# Mutating an antibody Fv against an Asgard TSCPD domain-containing protein

The target is a TSCPD domain-containing protein from the Asgard group, or possibly one domain of it: MTETEYTYNPADGTDTCKISFNFELIEEEGKIIIKQLTIDGEKGCIGHNKSISLLVRDRVIQDLPIEELKEAGCKRASSCSQELAKALELLLKSRNELLE

The starting Fv: VH: QVQLQQSDAELVKPGASVKISCKASGYTFTNHRIHWAKQKPEQGLEWIGYINPEDGDTKYNEKFKGKATLTADKSSSTAYMQLNSLTSEDSAVYFCKRGKGTHWGQGTTLTVSS VL: DIQMTQSPASLSVSVGETVTITCRASENIGYFLAWYQQKQGKSPQLLVYAGYFLLDGVPSRFSGSGSGTQYSLKINSLQSEDFGSYYCQHHEGGTWTFGGGTRLEIK

Backbone model:
Amino acid sequence: MTETEYTYNPADGTDTCKISFNFELIEEEGKIIIKQLTIDGEKGCIGHNKSISLLVRDRVIQDLPIEELKEAGCKRASSCSQELAKALELLLKSRNELLE
Amino acid sequence: QVQLQQSDAELVKPGASVKISCKASGYTFTNHRIHWAKQKPEQGLEWIGYINPEDGDTKYNEKFKGKATLTADKSSSTAYMQLNSLTSEDSAVYFCKRGKGTHWGQGTTLTVSS
Amino acid sequence: DIQMTQSPASLSVSVGETVTITCRASENIGYFLAWYQQKQGKSPQLLVYAGYFLLDGVPSRFSGSGSGTQYSLKINSLQSEDFGSYYCQHHEGGTWTFGGGTRLEIK
Repeated sequence: MTETEYTYNPADGTDTCKISFNFELIEEEGKIIIKQLTIDGEKGCIGHNKSISLLVRDRVIQDLPIEELKEAGCKRASSCSQELAKALELLLKSRNELLE
Repeated sequence: QVQLQQSDAELVKPGASVKISCKASGYTFTNHRIHWAKQKPEQGLEWIGYINPEDGDTKYNEKFKGKATLTADKSSSTAYMQLNSLTSEDSAVYFCKRGKGTHWGQGTTLTVSS
Repeated sequence: DIQMTQSPASLSVSVGETVTITCRASENIGYFLAWYQQKQGKSPQLLVYAGYFLLDGVPSRFSGSGSGTQYSLKINSLQSEDFGSYYCQHHEGGTWTFGGGTRLEIK
């Protein structure tokens, strides 16, 4: 069982809070589990980002409501929730294209 | 379990054509694309293209359009790659791969020699 | 068309050393990057998917990293069974582009 560190940064040209998503992940029997998420950056919503980090701990990313997270907007063109959805979707889409 | 069994090595003359087969077993053949790749001695892998056995849809690397033709036979669960107008540059090992999963064919060596 | 430039083309190293193999893509490939190992006379074997994740059974001395246009495969403390060739692959949308390969040989 190998622990993987995955960092996602929103694209430079997108109107976001410019925060980094730092995941510590493991894979067990095809399930990718978030052992920890750390969201770094000065411009984010601190309470919201801390809440997301706590709520996703030990969750299987395949079970997360990624499609609903895409709809969780804010005043920016792409919210932290929408960027989280992009981070998870990129990972799953790449994995699933090769393996499933 | 999933297996891709390729046809035996071929020794052919320049100008000829050859048809390499890839017989699939252990899964529903029409559910997965079959990709093909070329590997010349001491050189890297080159993607040739894929075929979707369900509807025959194909996509080719531009470098291999006109050189390779991909087909599939649902009844025998076999994918084929035909190579035309062979030259020494076509001498290589050719692999098939199921688009999803970790399974490759064992490779088919093609030698084009006068 | 996306081009993948892999470096180095070959390395001569000793057991116990650490190596890094790099692939550069001509455009952002968004973690649709895999690494393969190929032993002589064998089919390629998947090691890393999504740029980062080891396939089950791959030793933890292997690690993937990178983002955007640059990705690396690192092998810590090489073992004798690690010698062979390594390839990166971009695969988004079902079309594949392989890097040129890295041959890893015993010094």

The site combines a target helix, around L90 to L99, with neighbouring strands carrying T4, E5, Y6, L25, E27 and I32. VL makes most of the starting contacts: CDR-L2 lies on the strands, CDR-L1 bridges strand and helix, and CDR-L3 meets the helix around target E97. VH reaches the end of the helix through CDR-H3.

Numbering is sequential along each chain, and the template is the best design so far. Every structure and binding outcome here is computed, not measured.

1. The first mutation is VL E92R, at a CDR-L3 glutamate that only grazes target E97. The variant is predicted to lose affinity, and the template stays. No reliable complex emerges, so the contacts cannot explain why a positive charge near an acid fails to help.

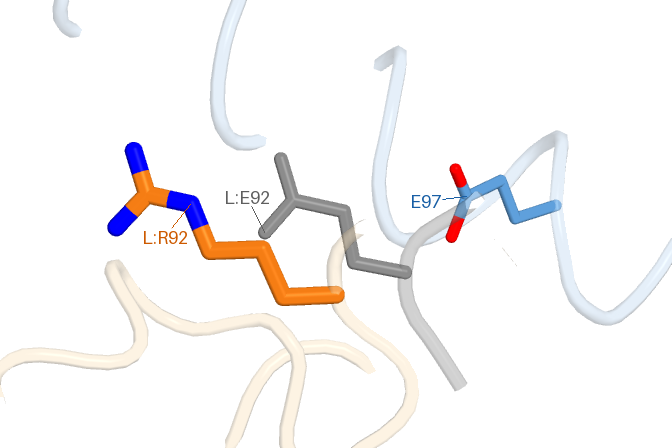
VL E92R beside target E97, with the old side chain gray, the new one orange and the target blue. Throughout, dashed lines are the polar contacts of just the one model drawn; a bond that most other predictions lack is treated as absent in the text.

2. VL F32N replaces a CDR-L1 ring lying on target K93, S94 and E97. Modelled binding is judged about equivalent, and the phenylalanine stays. The asparagine hydrogen-bonds to target S94, which may make up for the lost packing.

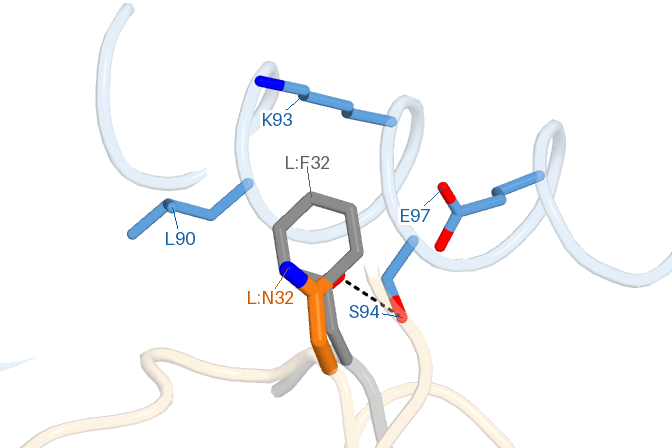
VL F32N with target L90, K93, S94 and E97.

3. This step combines VH K100Q, VH G101K and VL F53W. VH K100 contacts target E97 and E100, VH G101 makes a backbone hydrogen bond with target L98, and VL F53 sits against target T4, L25, I32 and L91. The predicted outcome is a steep decline, and all are dropped. The Fv cannot be placed with confidence. Crowding by the larger side chains is plausible, but no single mutation can be blamed.

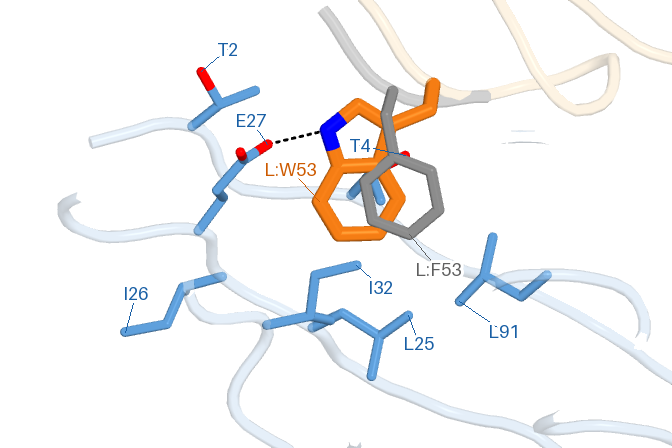
VL F53W among target T4, L25, E27, I32 and L91.

4. VL L33F and VL L55A alter a CDR-L1 leucine that brushes target S94 and a CDR-L2 leucine resting on target L99. The variant loses predicted affinity and is set aside. Its binding geometry is uncertain, so added bulk at one position cannot be separated from lost packing at the other.

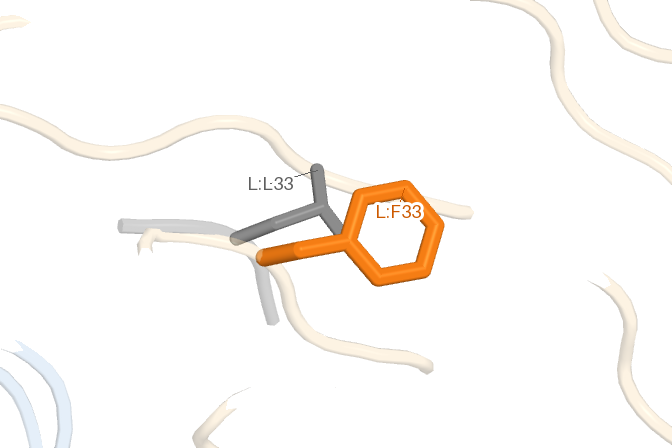
VL L33F, with no target residue near enough to draw.

5. VL F53L changes the CDR-L2 ring that meets target T4, L25, I32 and L91. Computed binding is judged better, and this becomes the template. Leucine keeps all those contacts except L91, while the backbones of VL Y52 and VL D56 gain hydrogen bonds to target T4 and E27, respectively. Some contact with target E97 goes. A smaller hydrophobe probably lets the loop settle against the strands.

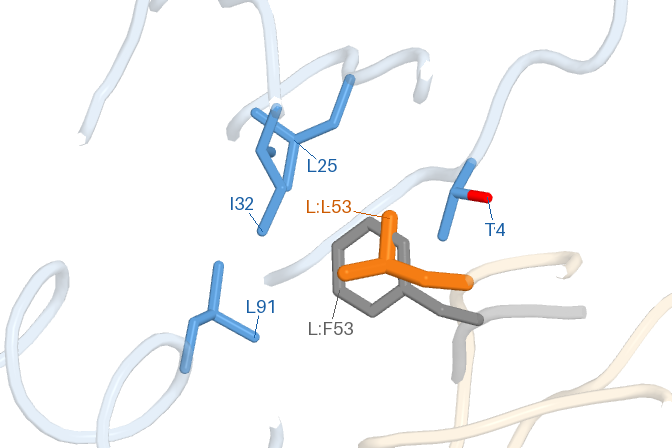
VL F53L with target T4, L25, I32 and L91.

6. VH G99N comes with VL Y31F. The glycine lightly touches target E97 and L98; the tyrosine lies against target Y6 and L90 and hydrogen-bonds to the T7 backbone. The predicted outcome is an improvement, and both are carried forward. VL F31 gives up the T7 bond but adds target A87 and L91, while VH N99 stays marginal. Better nonpolar packing is a possible reason, though neither mutation is tested alone.

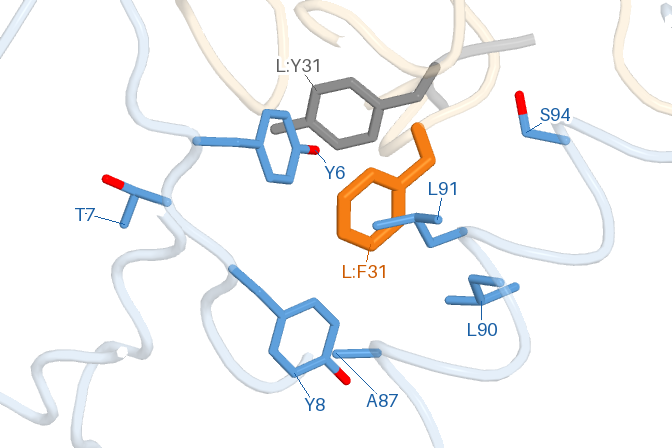
VL Y31F with target Y6, T7, A87, L90 and L91.

7. Next come VH K100D, VL Y49H and VL D56Y. VH K100 contacts target N96, E97 and E100; framework residue VL Y49 hydrogen-bonds to target E27 and R95; VL D56 bonds to the backbone of target E29. The variant is expected to lose affinity and is not kept. VH D100 retains only target E100, VL H49 loses the R95 hydrogen bond, and VL Y56 finds no stable partner. The lost bonds, or a new carboxylate beside target acids, could be responsible.

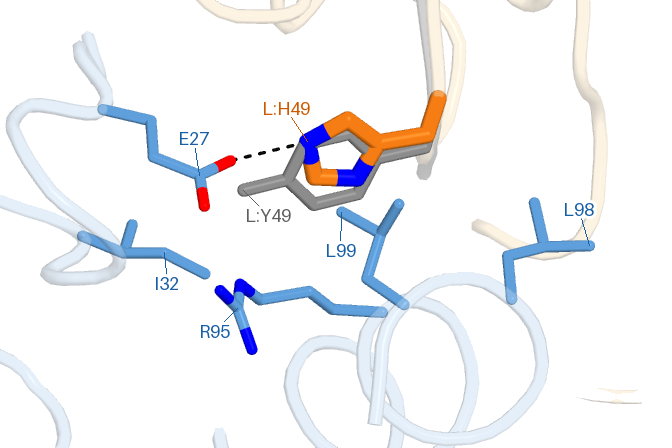
VL Y49H with target E27, I32, R95, L98 and L99.

8. VL G30D replaces a CDR-L1 glycine whose backbone hydrogen-bonds to target Y6. Predicted binding comes out about level with the template, which stays. The aspartate leans on target L90, but the Y6 bond goes and VL F31 and F32 lose some helix packing. Gains and losses seem to cancel.

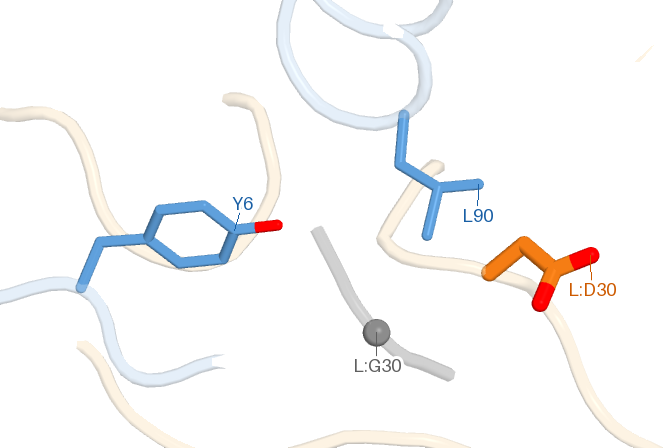
VL G30D with target Y6 and L90.

9. VH G101R puts a long, charged side chain on the CDR-H3 glycine that pairs with the backbone of target L98. The computed outcome is a decline, so glycine stays. The backbone bond survives, and the contacts do not explain the loss.

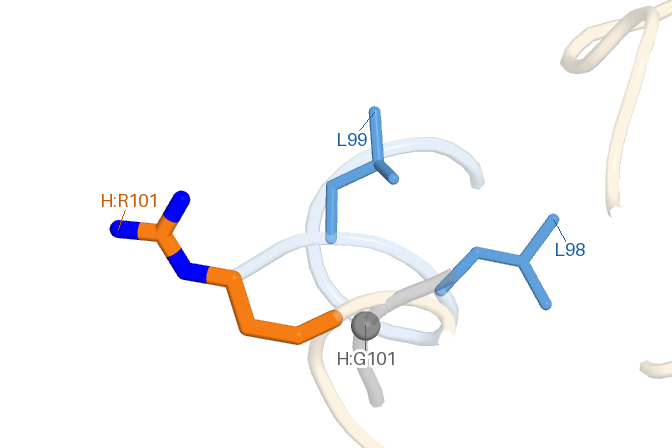
VH G101R with target L98 and L99.

10. VL F32G removes the ring now covering target L90, K93, S94 and E97. The variant loses affinity in the prediction and is dropped. Glycine hardly reaches target S94, and VL S67 leaves target Y6. Unlike asparagine, glycine apparently offers nothing in exchange for the ring.

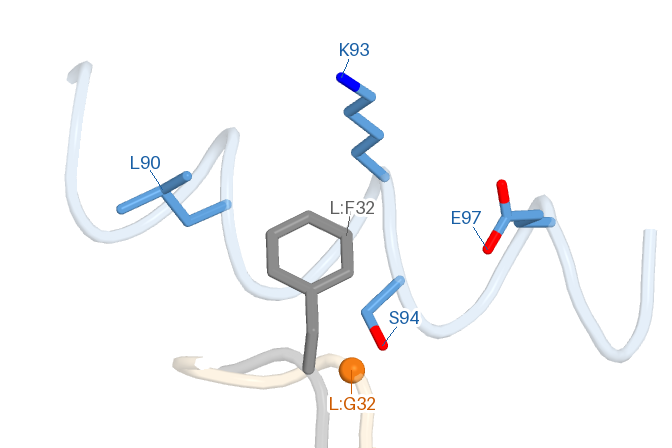
VL F32G with target L90, K93, S94 and E97.

11. VL Y52L changes the CDR-L2 tyrosine lying across target T4, E5, Y6 and L25. Modelled binding is judged far better, giving a new template. Leucine touches the same residues, but VL G66 now makes backbone-to-backbone hydrogen bonds with target E5 and T7, and VL F31 reaches target F23. The likely reading is that the ring holds VL away from the strand, whereas leucine lets the main chains pair.

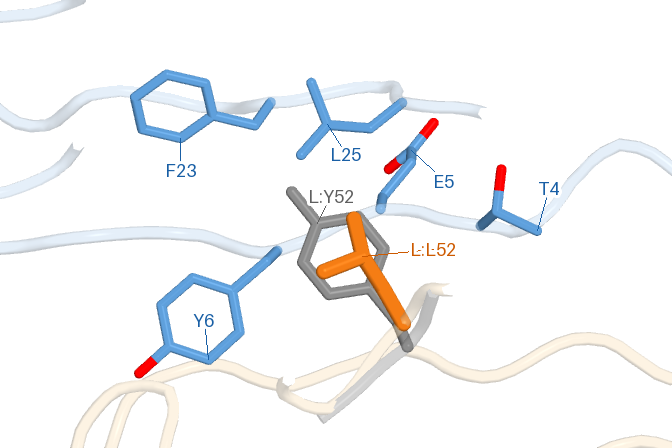
VL Y52L with target T4, E5, Y6, F23 and L25.

12. VL F32N is tried on this template, where the ring still covers target L90, K93, S94 and E97. The predicted outcome is essentially no change, and phenylalanine is retained. Asparagine again bonds to target S94, suggesting that a polar contact can stand in for packing on this polar stretch of helix.

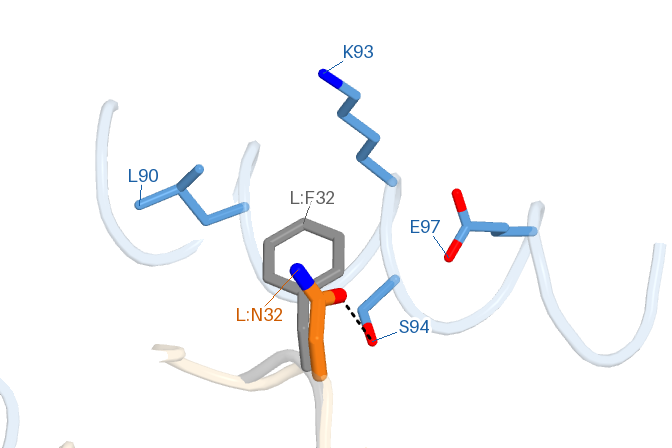
VL F32N beside target L90, K93, S94 and E97.

13. VL F32W enlarges that same ring on the target helix. The variant is predicted to lose affinity, and the template stands. Tryptophan keeps target K93, S94 and E97 but not L90; VL G30 loses its bond to target Y6, and VL F31 leaves target F23. The indole probably displaces its neighbours in CDR-L1.

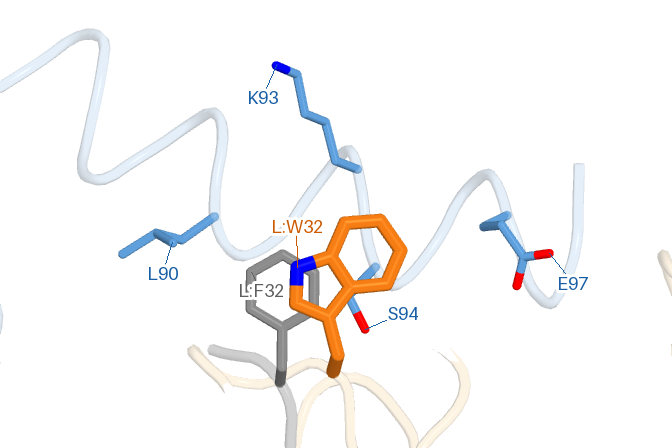
VL F32W with target L90, K93, S94 and E97.

14. VL L52F replaces the leucine on target T4, E5, Y6 and L25. Computed binding is judged worse, so leucine stays. Phenylalanine adds contact with target L91 and a backbone bond to target T4, yet the VL G66 bonds to target E5 and T7 disappear. Both aromatics tried here lack that pairing, which suggests it matters more than extra side-chain contact.

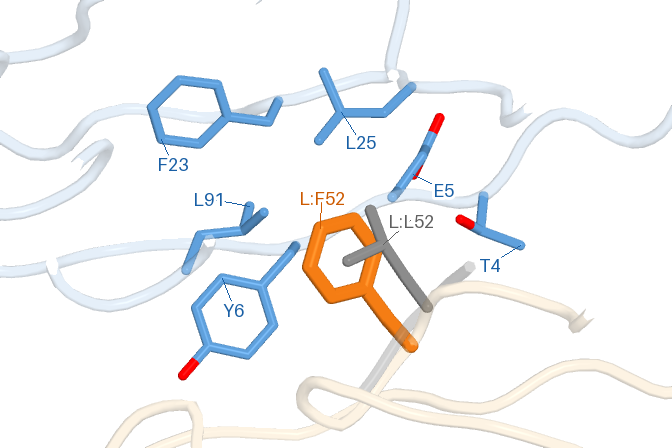
VL L52F with target T4, E5, Y6, F23, L25 and L91.

15. VL F31L, VL L53A and VL H91D are made together. VL F31 sits among target Y6, F23, A87, L90 and L91; VL L53 meets target L25, I26 and I32; VL H91 hydrogen-bonds to target S94 and E97. The predicted outcome is a large decline, and none is kept. There is no trustworthy model of the complex. Reduced hydrophobic packing and an acid facing target E97 are both plausible causes.

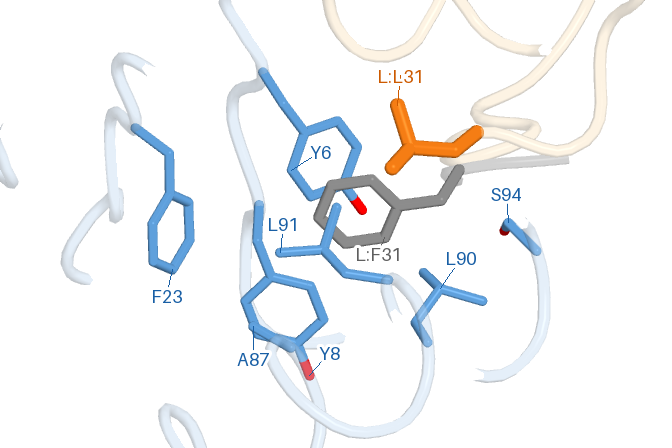
VL F31L with target Y6, F23, A87, L90 and L91.

16. This step joins VL G30D, VL F31Y and VL D56T. The VL G30 backbone bonds to target Y6, VL F31 lies between strand and helix, and VL D56 sits near the like charge of target E27. The variant gains predicted affinity and becomes the template. VL T56 hydrogen-bonds to target E27 and the E29 backbone, VL D30 rests on target L90, and the restored VL Y31 keeps target Y6, L90 and L91. Trading repulsion for hydrogen bonds is an attractive explanation, especially as VL G30D alone is neutral on an earlier template, but the threonine's contribution is not isolated.

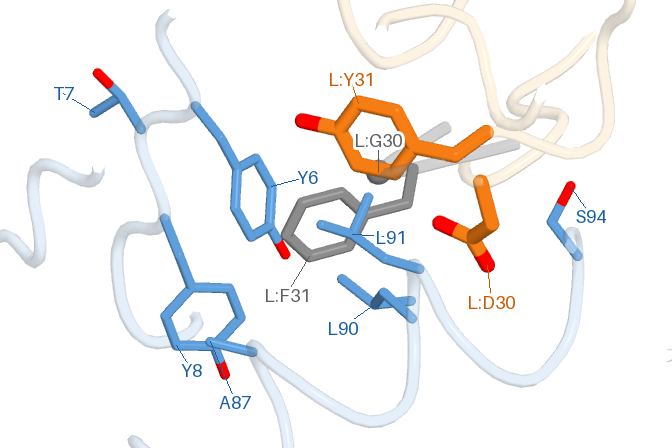
VL F31Y and VL G30D with target Y6, T7, L90, L91 and S94.

17. VL L55I swaps a leucine that now only skims target E27. Modelled binding is judged about the same, and the template is unchanged. Isoleucine makes only glancing contact with target E27 and L99, probably too little for its different branching to matter.

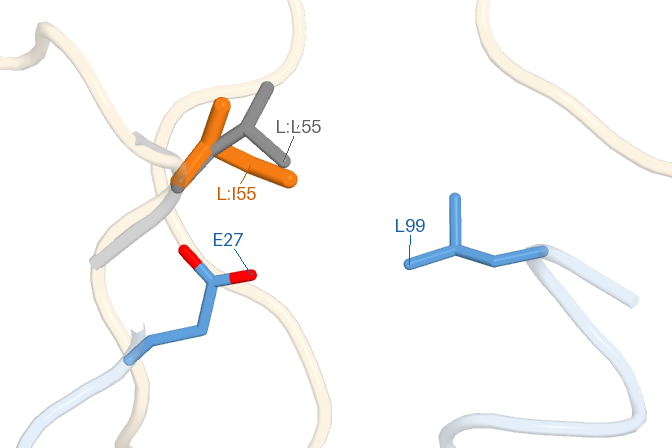
VL L55I with target E27 and L99.

The best design comes from step 16 and is predicted to bind far better than the starting Fv. It carries VH G99N and VL G30D, Y52L, F53L and D56T.

Its sequence: VH: QVQLQQSDAELVKPGASVKISCKASGYTFTNHRIHWAKQKPEQGLEWIGYINPEDGDTKYNEKFKGKATLTADKSSSTAYMQLNSLTSEDSAVYFCKRNKGTHWGQGTTLTVSS VL: DIQMTQSPASLSVSVGETVTITCRASENIDYFLAWYQQKQGKSPQLLVYAGLLLLTGVPSRFSGSGSGTQYSLKINSLQSEDFGSYYCQHHEGGTWTFGGGTRLEIK

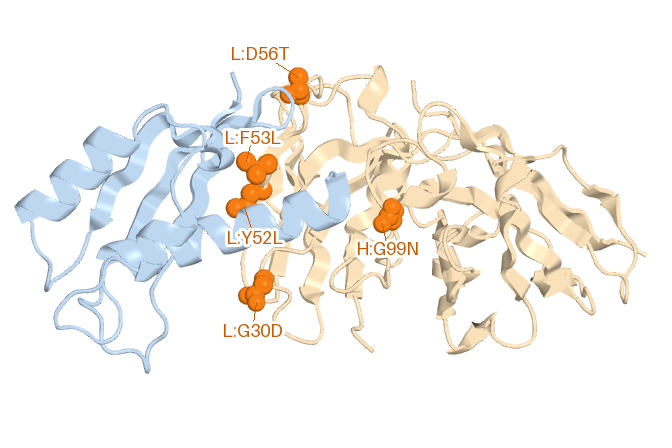
The whole final complex, with the target pale blue, the Fv pale orange and the side chains that differ from the start as orange spheres.

On the target's strands, the predictions favor medium-sized aliphatic side chains. Leucines at VL 52 and VL 53 are each supported by a single mutation, and VL L52 gives the larger predicted gain, apparently by allowing backbone pairing with target E5 and T7. Near target E27 and E29, the favored design keeps VL Y49 and has a small, neutral hydrogen-bonding residue at VL 56, though that evidence comes from combined mutations.

Along the helix, the better models have tyrosine or phenylalanine at VL 31, against target Y6, L90 and L91, and accept either phenylalanine or asparagine at VL 32. They keep VL H91 on target E97, VH K100 at the acidic end of the helix, and glycine at VH 101.

The predictions argue against aromatic rings at VL 52 and 53, glycine or tryptophan at VL 32, and arginine at VL 92 or VH 101. Less certainly, they also disfavor acidic side chains facing target E27, E97 or E100.